The target was the PduH protein from Mycobacteriaceae.

Target sequence: MSRDKGPTRPVIVVASVAAGPIEDAVLAGIEEEGVPFVVDRDVDRAEGADAAALARVAALRSPLGVGVGIDAAQGICVQPEKVADPMADLMSPPGAGAETARVLGHDAARICVGLPLKGAGRRGT

Starting minibinder sequence: SVSAEEFLRRIREAHRILIERFGMRPDEGLYERLSDPEVRRRFLAYLRENHPDVLRVVMAFLEWREARR

Predicted starting complex, target first:
């Protein structure tokens, strides 16, 4: 039973509180891997939620099973639906910059397609 | 149009083909390889002949990108 009306099209869901250079970089990374996305600006959920919480909800709504959260402080989290806990290699603190954001966008899509992550130093087994 | 499971199968197959037959490195962006017009032409022709379902997904993505502009 789901009251979450996620997209029916196969997209990554990007839950992002505001447009800006960090969001643009994340979206560019996803697009460069050939995976479509939708940006979700649900403000009720955005207030007080950190990037990990936003990403979890986005992952549950994504038909592709991957969500991205970008919070008000511009922290980023990429969350696969099937992974319970946030993964440090898929997170960025505020202020890390557009290059890091773009790599995380690539990695969101690479989770879907099963390619090695560009930004991973290490991955858990 | 297609299910998420079927979309993923087709996009993964596109990725595999690009790596195996068209020189894409695994750390290269999927559509970075297709920025070369000759590679794109050969890839799309190969899909047309051998994987028409994959072609539809790739073409739908290209149309989606164009509509975003």
């Amino acid at each position: 039973m789901s009251r979450d009306k996620g997209p029916t099209r196969p997209v990554i869901v990007v839950a992002s509180v505001a447009a800006g250079p960090i969001e643009d970089a994340v979206l560019a990374g996803i697009e460069e891997e050939g995976v479509p996305f939708v940006v979700d600006r649900d403000v009720d959920r955005a207030e007080g939620a950190d990037a990990a919480a936003l990403a979890r909800v986005a992952a549950l709504r994504s038909p592709l099973g991957v969500g991205v959260g970008i919070d008000a402080a511009q922290g980023i989290c990429v969350q696969p639906e099937k992974v319970a806990d946030p993964m440090a290699d898929l997170m960025s603190p505020p202020g890390a910059g557009a290059e890091t954001a773009r790599v995380l966008g690539h990695d969101a899509a690479r989770i879907c397609v099963g390619l090695p992550l560009k930004g991973a130093g290490r991955r858990g087994t | 149009s297609v299910s998420a499971e079927e979309f993923l199968r087709r996009i993964r197959e596109a990725h595999r083909i690009l790596i195996e037959r068209f020189g894409m490195r695994p750390d290269e962006g999927l559509y970075e390889r297709l920025s070369d017009p000759e590679v794109r032409r050969r890839f799309l022709a190969y899909l047309r002949e051998n994987h028409p379902d994959v072609l539809r997904v790739v073409m739908a993505f290209l149309e989606w990108r164009e509509a975003r502009r």

All structures and binding outcomes described here were predicted by computer, and none was measured.

Trial 1 made two mutations in the starting binder, L30N and W64L. L30, in a loop, formed a backbone-to-backbone hydrogen bond with target E32 and lay against target E33, while W64, in helix 4, rested on target P36 and F37. The pair was predicted to impair binding severely. The variant could not be placed reliably on the target, so its contacts were unknown. Losing nonpolar bulk at separate sites was a plausible cause, though neither mutation could be blamed alone.

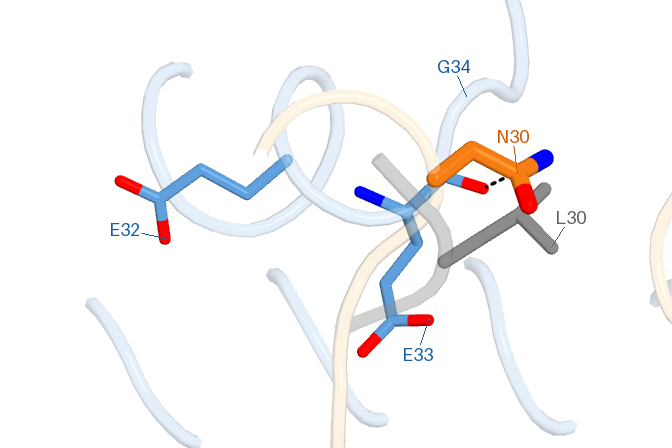
L30N beside target E32, E33 and G34, with the old side chain in gray, the new one in orange and target residues in blue. Each close-up shows one of several predicted models, with close polar atoms joined by dashes; the text goes by what most predictions agree on, which may be fewer bonds.

Trial 2 combined F7V and I11F in helix 1, where F7 touched target P10, P36 and L64, and I11 touched target V113. This was predicted to be deleterious, and the starting design remained the incumbent, the best design so far. No dependable arrangement of the complex emerged. Moving an aromatic ring one turn along the helix may have preserved the face's hydrophobicity while spoiling its shape.

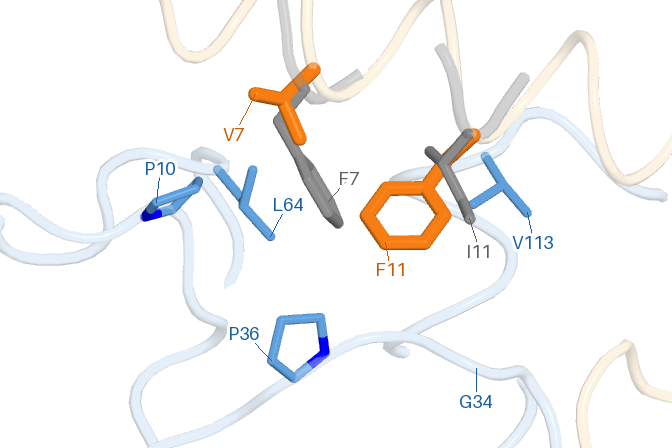
F7V and I11F with target P10, G34, P36, L64 and V113.

Trial 3 paired A4L in helix 1 with F61L in helix 4. A4 sat against target P63, and F61 covered target E31, G34, V35 and P36. Together the mutations were expected to hurt badly. With the binding geometry uncertain, crowding at position 4 and lost coverage at position 61 were both possible explanations.

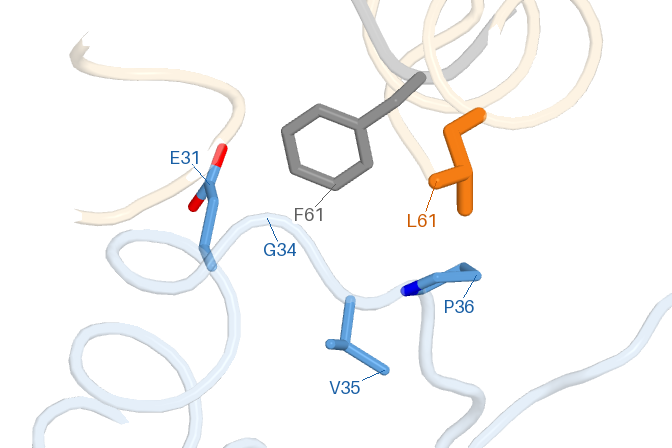
F61L with target E31, G34, V35 and P36.

In trial 4, L8Y and I11F replaced neighbors on helix 1 that met target L64 and C112, and target V113, respectively. The prediction was strongly deleterious, and there was no trustworthy structure to inspect. Two aromatic rings may have been too bulky for a surface that had accommodated branched aliphatic side chains.

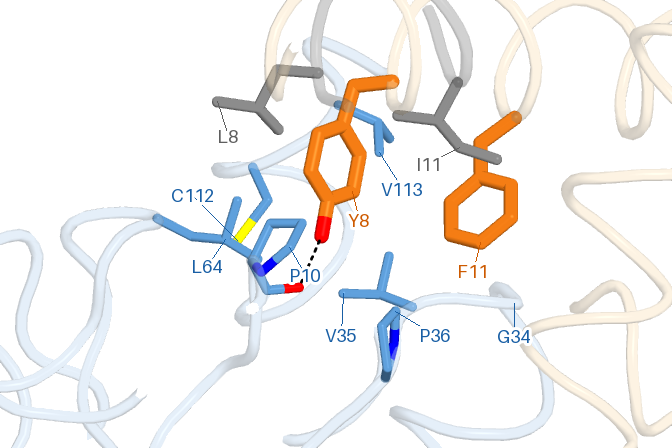
L8Y and I11F among target residues including P36, L64, C112 and V113.

Trial 5 introduced A4R alone, replacing the methyl group that touched target P63. It was predicted to be neutral and was not kept. The arginine leaned on target L64 instead, near the like charge of target K82. Binder L8 gained contact with target V113, binder R12 moved its hydrogen bond from the target's C112 backbone to that of V113, and binder H15 traded contact with V113 for a hydrogen bond to target E33. These gains and losses apparently balanced.

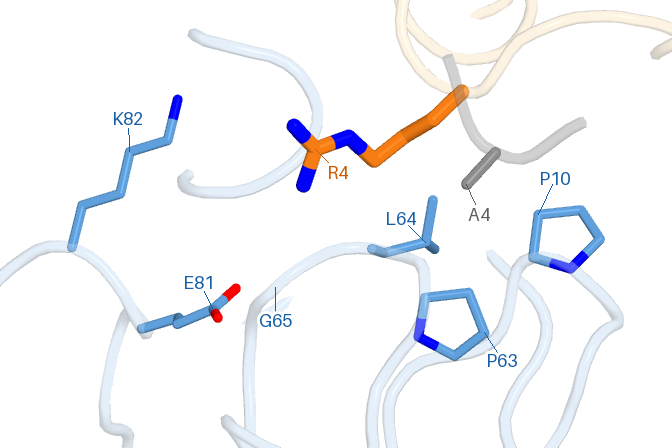
A4R with nearby target residues including P63, L64 and K82.

Trial 6 tested F7I, at the ring that lay among target P10, P36 and L64. The mutation was predicted to impair binding greatly, and the binder's placement became uncertain. Isoleucine is hydrophobic too, but it is shorter and branches close to the backbone, so it probably could not reproduce the broad contact that a flat ring makes with prolines.

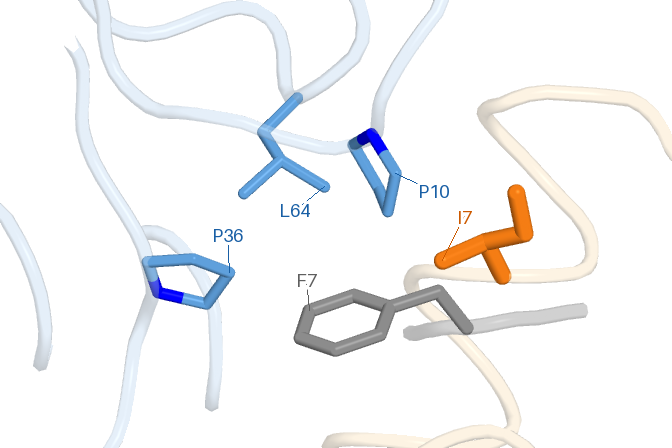
F7I with target P10, P36 and L64.

Trial 7 made P26W in the loop after helix 1, where the proline's backbone was hydrogen-bonded to target R110. Predicted binding was essentially unchanged, so the incumbent stayed. The tryptophan kept that bond and added contact with target P116. A bond made by the backbone can survive a very different side chain, and the extra packing seemed to bring no net benefit.

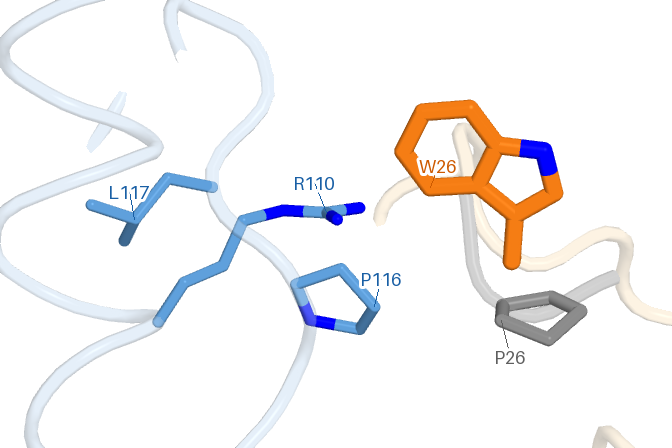
P26W with target R110, P116 and L117.

With A4K, trial 8 returned to the alanine beside target P63. The mutation was expected neither to help nor to hurt, and it was set aside. Like arginine, lysine shifted onto target L64, with the same rearrangements at binder L8, R12 and H15. This position near the start of the helix seemed to leave room for long, flexible side chains without rewarding them.

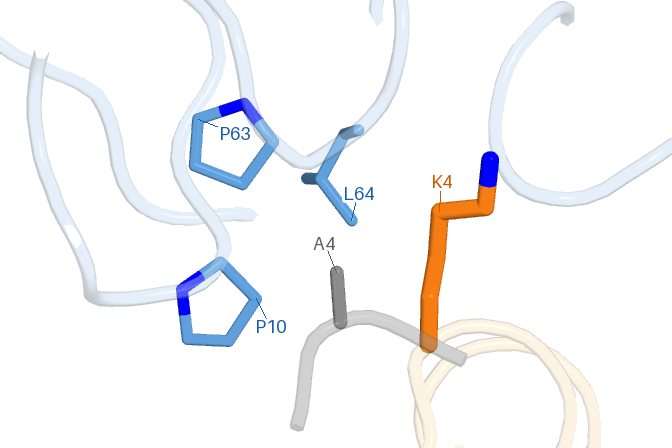
A4K with target P10, P63 and L64.

Trial 9, F7M, put methionine in place of the phenylalanine contacting target P10, P36 and L64. It was predicted to be highly deleterious, and no reliable contacts could be assigned. Because methionine is unbranched, branching alone was unlikely to explain the losses at this position. The missing aromatic ring was the common feature.

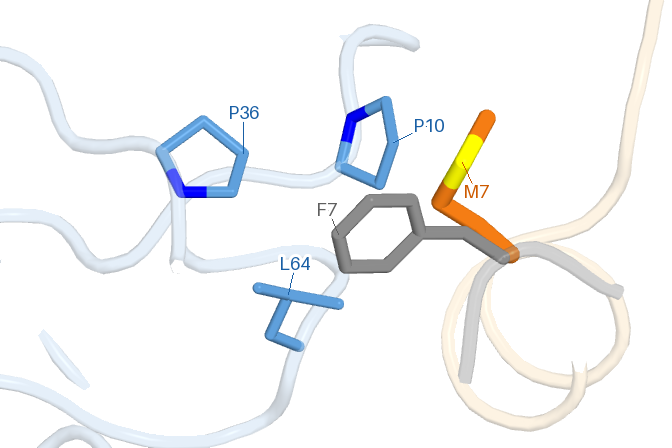
F7M with target P10, P36 and L64.

Trial 10 joined F7Y to L8W. Both original residues touched target L64, with F7 also reaching target P10 and P36, and L8 reaching target C112. The combination was expected to hurt considerably, and it gave no convincing bound structure. Position 7 stayed aromatic, but the added hydroxyl, the large indole next door, or both may have been more than this nonpolar patch could accept.

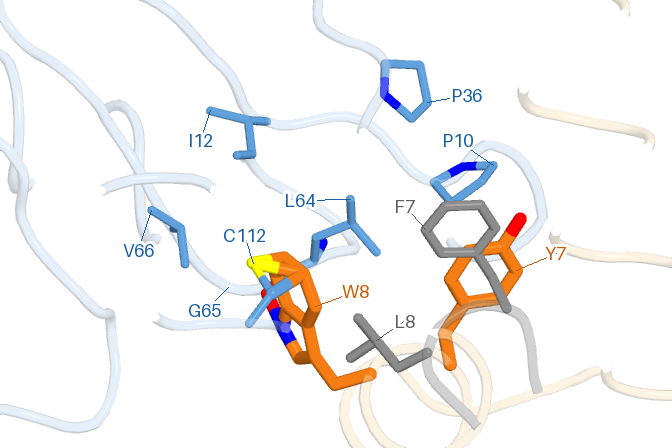
F7Y and L8W among target residues including P10, P36, L64 and C112.

Trial 11 made H15F farther along helix 1, where the histidine lay against target V113 and L115. Binding was predicted to be sharply impaired. The complex was too uncertain to show why, but the somewhat larger, wholly nonpolar ring may have fitted poorly near target E33. Hydrophobic neighbors do not always call for a more hydrophobic residue.

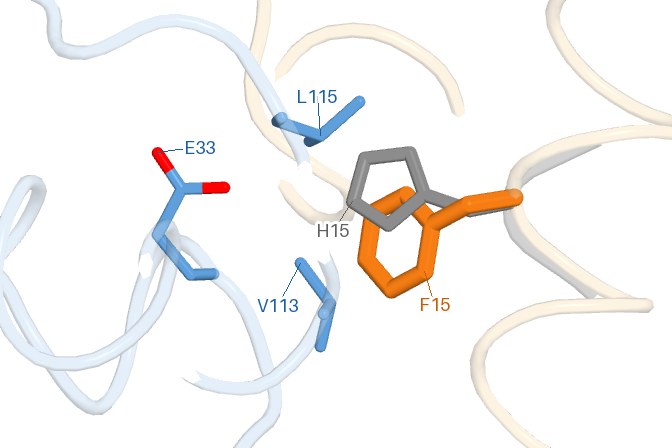
H15F with target E33, V113 and L115.

Trial 12 took F61L by itself, changing the ring that spanned target E31, G34, V35 and P36. It was predicted to be deleterious. Leucine reached only P36, suggesting that the breadth of phenylalanine mattered on this target loop. The loss was smaller than in trial 3, which implied that A4L had added to the damage in that pairing.

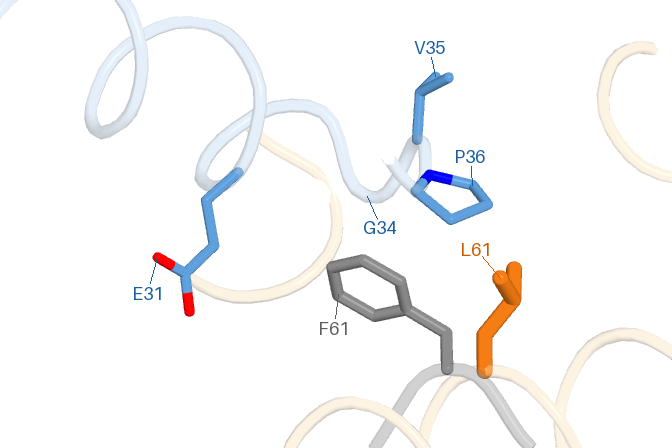
F61L beside target E31, G34, V35 and P36.

Trial 13 combined F61I and R68K in helix 4. F61 lay across target E31 and G34 through P36, while R68 formed a salt bridge with target E31 and rested on target F37. The pair was expected to hurt. Isoleucine retained only the G34 contact, and lysine lost the salt bridge and merely grazed F37. Keeping the positive charge had not preserved arginine's interactions, although either mutation could have caused the decline.

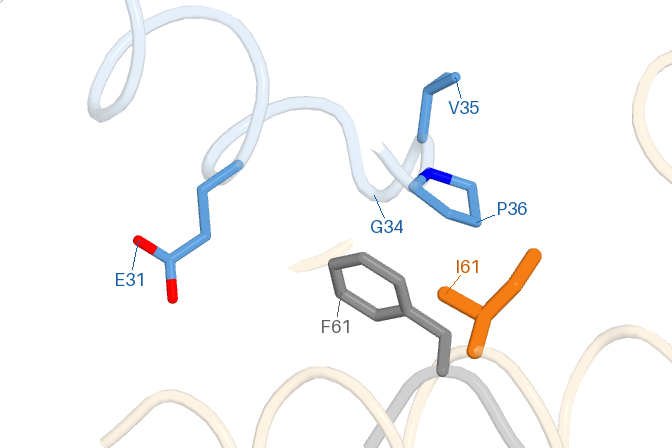
F61I with target E31, G34, V35 and P36.

Trial 14 introduced S35R in helix 2, at a serine with no persistent target contact. The mutation was predicted to improve binding, and this variant became the incumbent. The arginine had no persistent contact either, so the contacts did not explain the gain. Longer-range attraction to the target's acidic E31, E32 and E33, or a steadier helix, might have contributed.

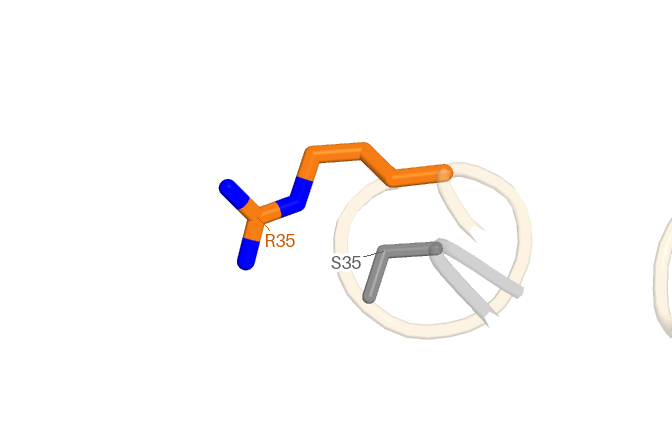
S35R, with no target residue close enough to be drawn.

On the incumbent carrying S35R, trial 15 made F61R at the ring covering target E31 and G34 through P36. It was predicted to be strongly deleterious. R61 touched target P36 and hydrogen-bonded to the target's G34 backbone, but binder W64 lost target P36 and binder R68 lost target F37. Meanwhile, binder Y31 gained contact with target E31, and target E32 acquired a hydrogen bond with the backbone of binder E32 and a salt bridge with binder R35. Those additions apparently could not offset the poorer packing along helix 4.

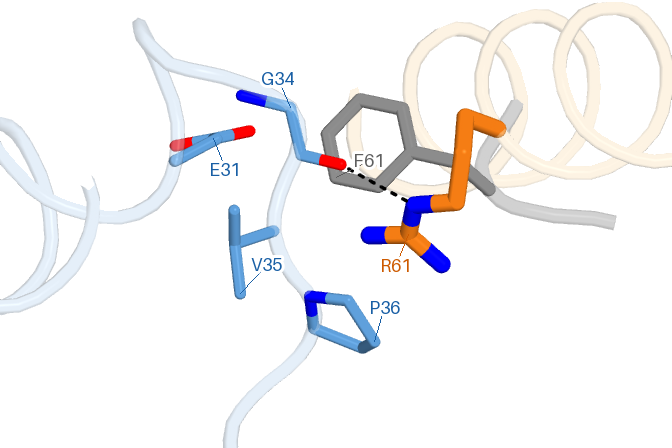
F61R with target E31, G34, V35 and P36.

Trial 16 tested H15N. In the incumbent, the histidine touched target V113 and L115 and also hydrogen-bonded to the backbone of target E33. The mutation was predicted to be highly beneficial and was carried forward with S35R. Asparagine only brushed V113 and L115, while binder Y31 gained contact with target E31, binder E32 formed a backbone-to-backbone hydrogen bond with target E32, and binder R35 made a salt bridge to that same target glutamate. A smaller polar residue may have let helix 2 settle against the target, a reading consistent with the poor result for phenylalanine. Similar helix 2 contacts had appeared in trial 15, however, so they alone did not guarantee a gain.

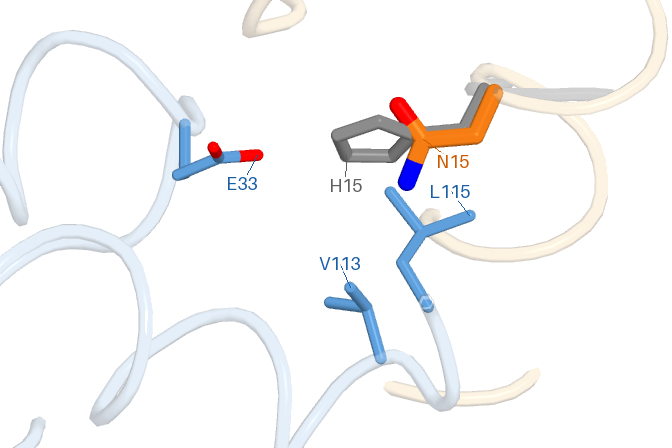
H15N with target E33, V113 and L115.

Trial 17 brought together R10G and P26D. R10, in helix 1, had no lasting contact with the target, and P26 bonded through its backbone to target R110. The pair was expected to help, and both mutations were kept. G10 made no lasting contact either, and D26 preserved the backbone bond. Binder F7 gained target V35, while binder R12 lost a hydrogen bond to the target's V113 backbone. Removing a positive charge and adding a negative one may have suited the target's basic R110 and K118, but neither mutation was tested alone.

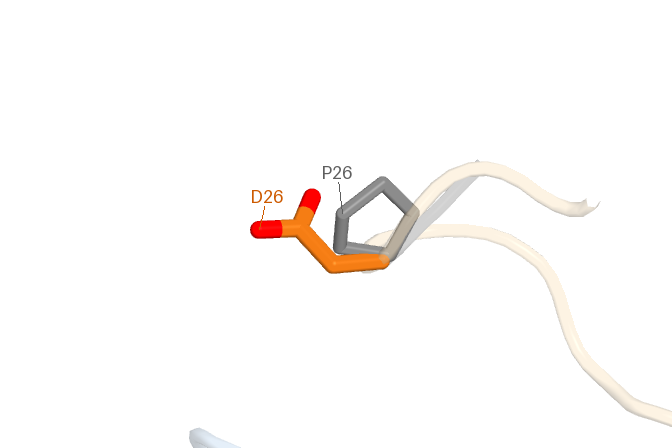
P26D, with no target residue near enough to be shown.

The best design overall carried R10G, H15N, P26D and S35R, and it was predicted to bind far better than the starting design.

Final sequence: SVSAEEFLRGIREANRILIERFGMRDDEGLYERLRDPEVRRRFLAYLRENHPDVLRVVMAFLEWREARR

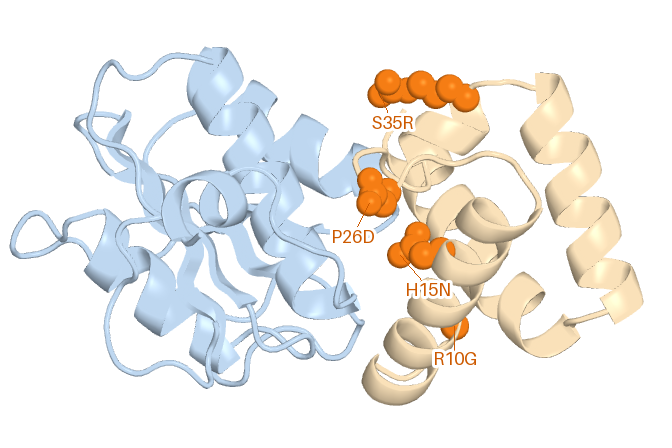
The whole final complex, with the target in pale blue, the binder in pale orange and the side chains that differ from the start as orange spheres.

Taken together, the predictions favored a binder with closely fitted nonpolar side chains on helices 1 and 4. Phenylalanine was preferred at binder position 7, against target P10, V35 and P36, and at position 61, over target E31, G34 and V35. Every variant that replaced either ring fared worse. Binder L8, against target L64 and C112, I11, against target V113, and W64, against target P36 and F37, also appeared worth keeping, although they were changed only in pairs.

Around that core, the favored design used polar contacts. The backbone of binder residues 26 to 28 met target R110 and K118, and that of residues 30 to 32 paired with the backbone of target E32. Binder R12 bonded to the target's C112 backbone, while binder R35 and R65 formed salt bridges with target E32 and E31, respectively. The predictions preferred a small polar asparagine at position 15 and arginine at 35, and supported aspartate at 26 together with glycine at 10. Long basic residues at position 4 and tryptophan at 26 offered no advantage. The changes they argued against were removing the rings at 7 and 61, placing a positive charge at 61, putting phenylalanine at 15 and, less certainly, adding aromatic bulk at 8 and 11.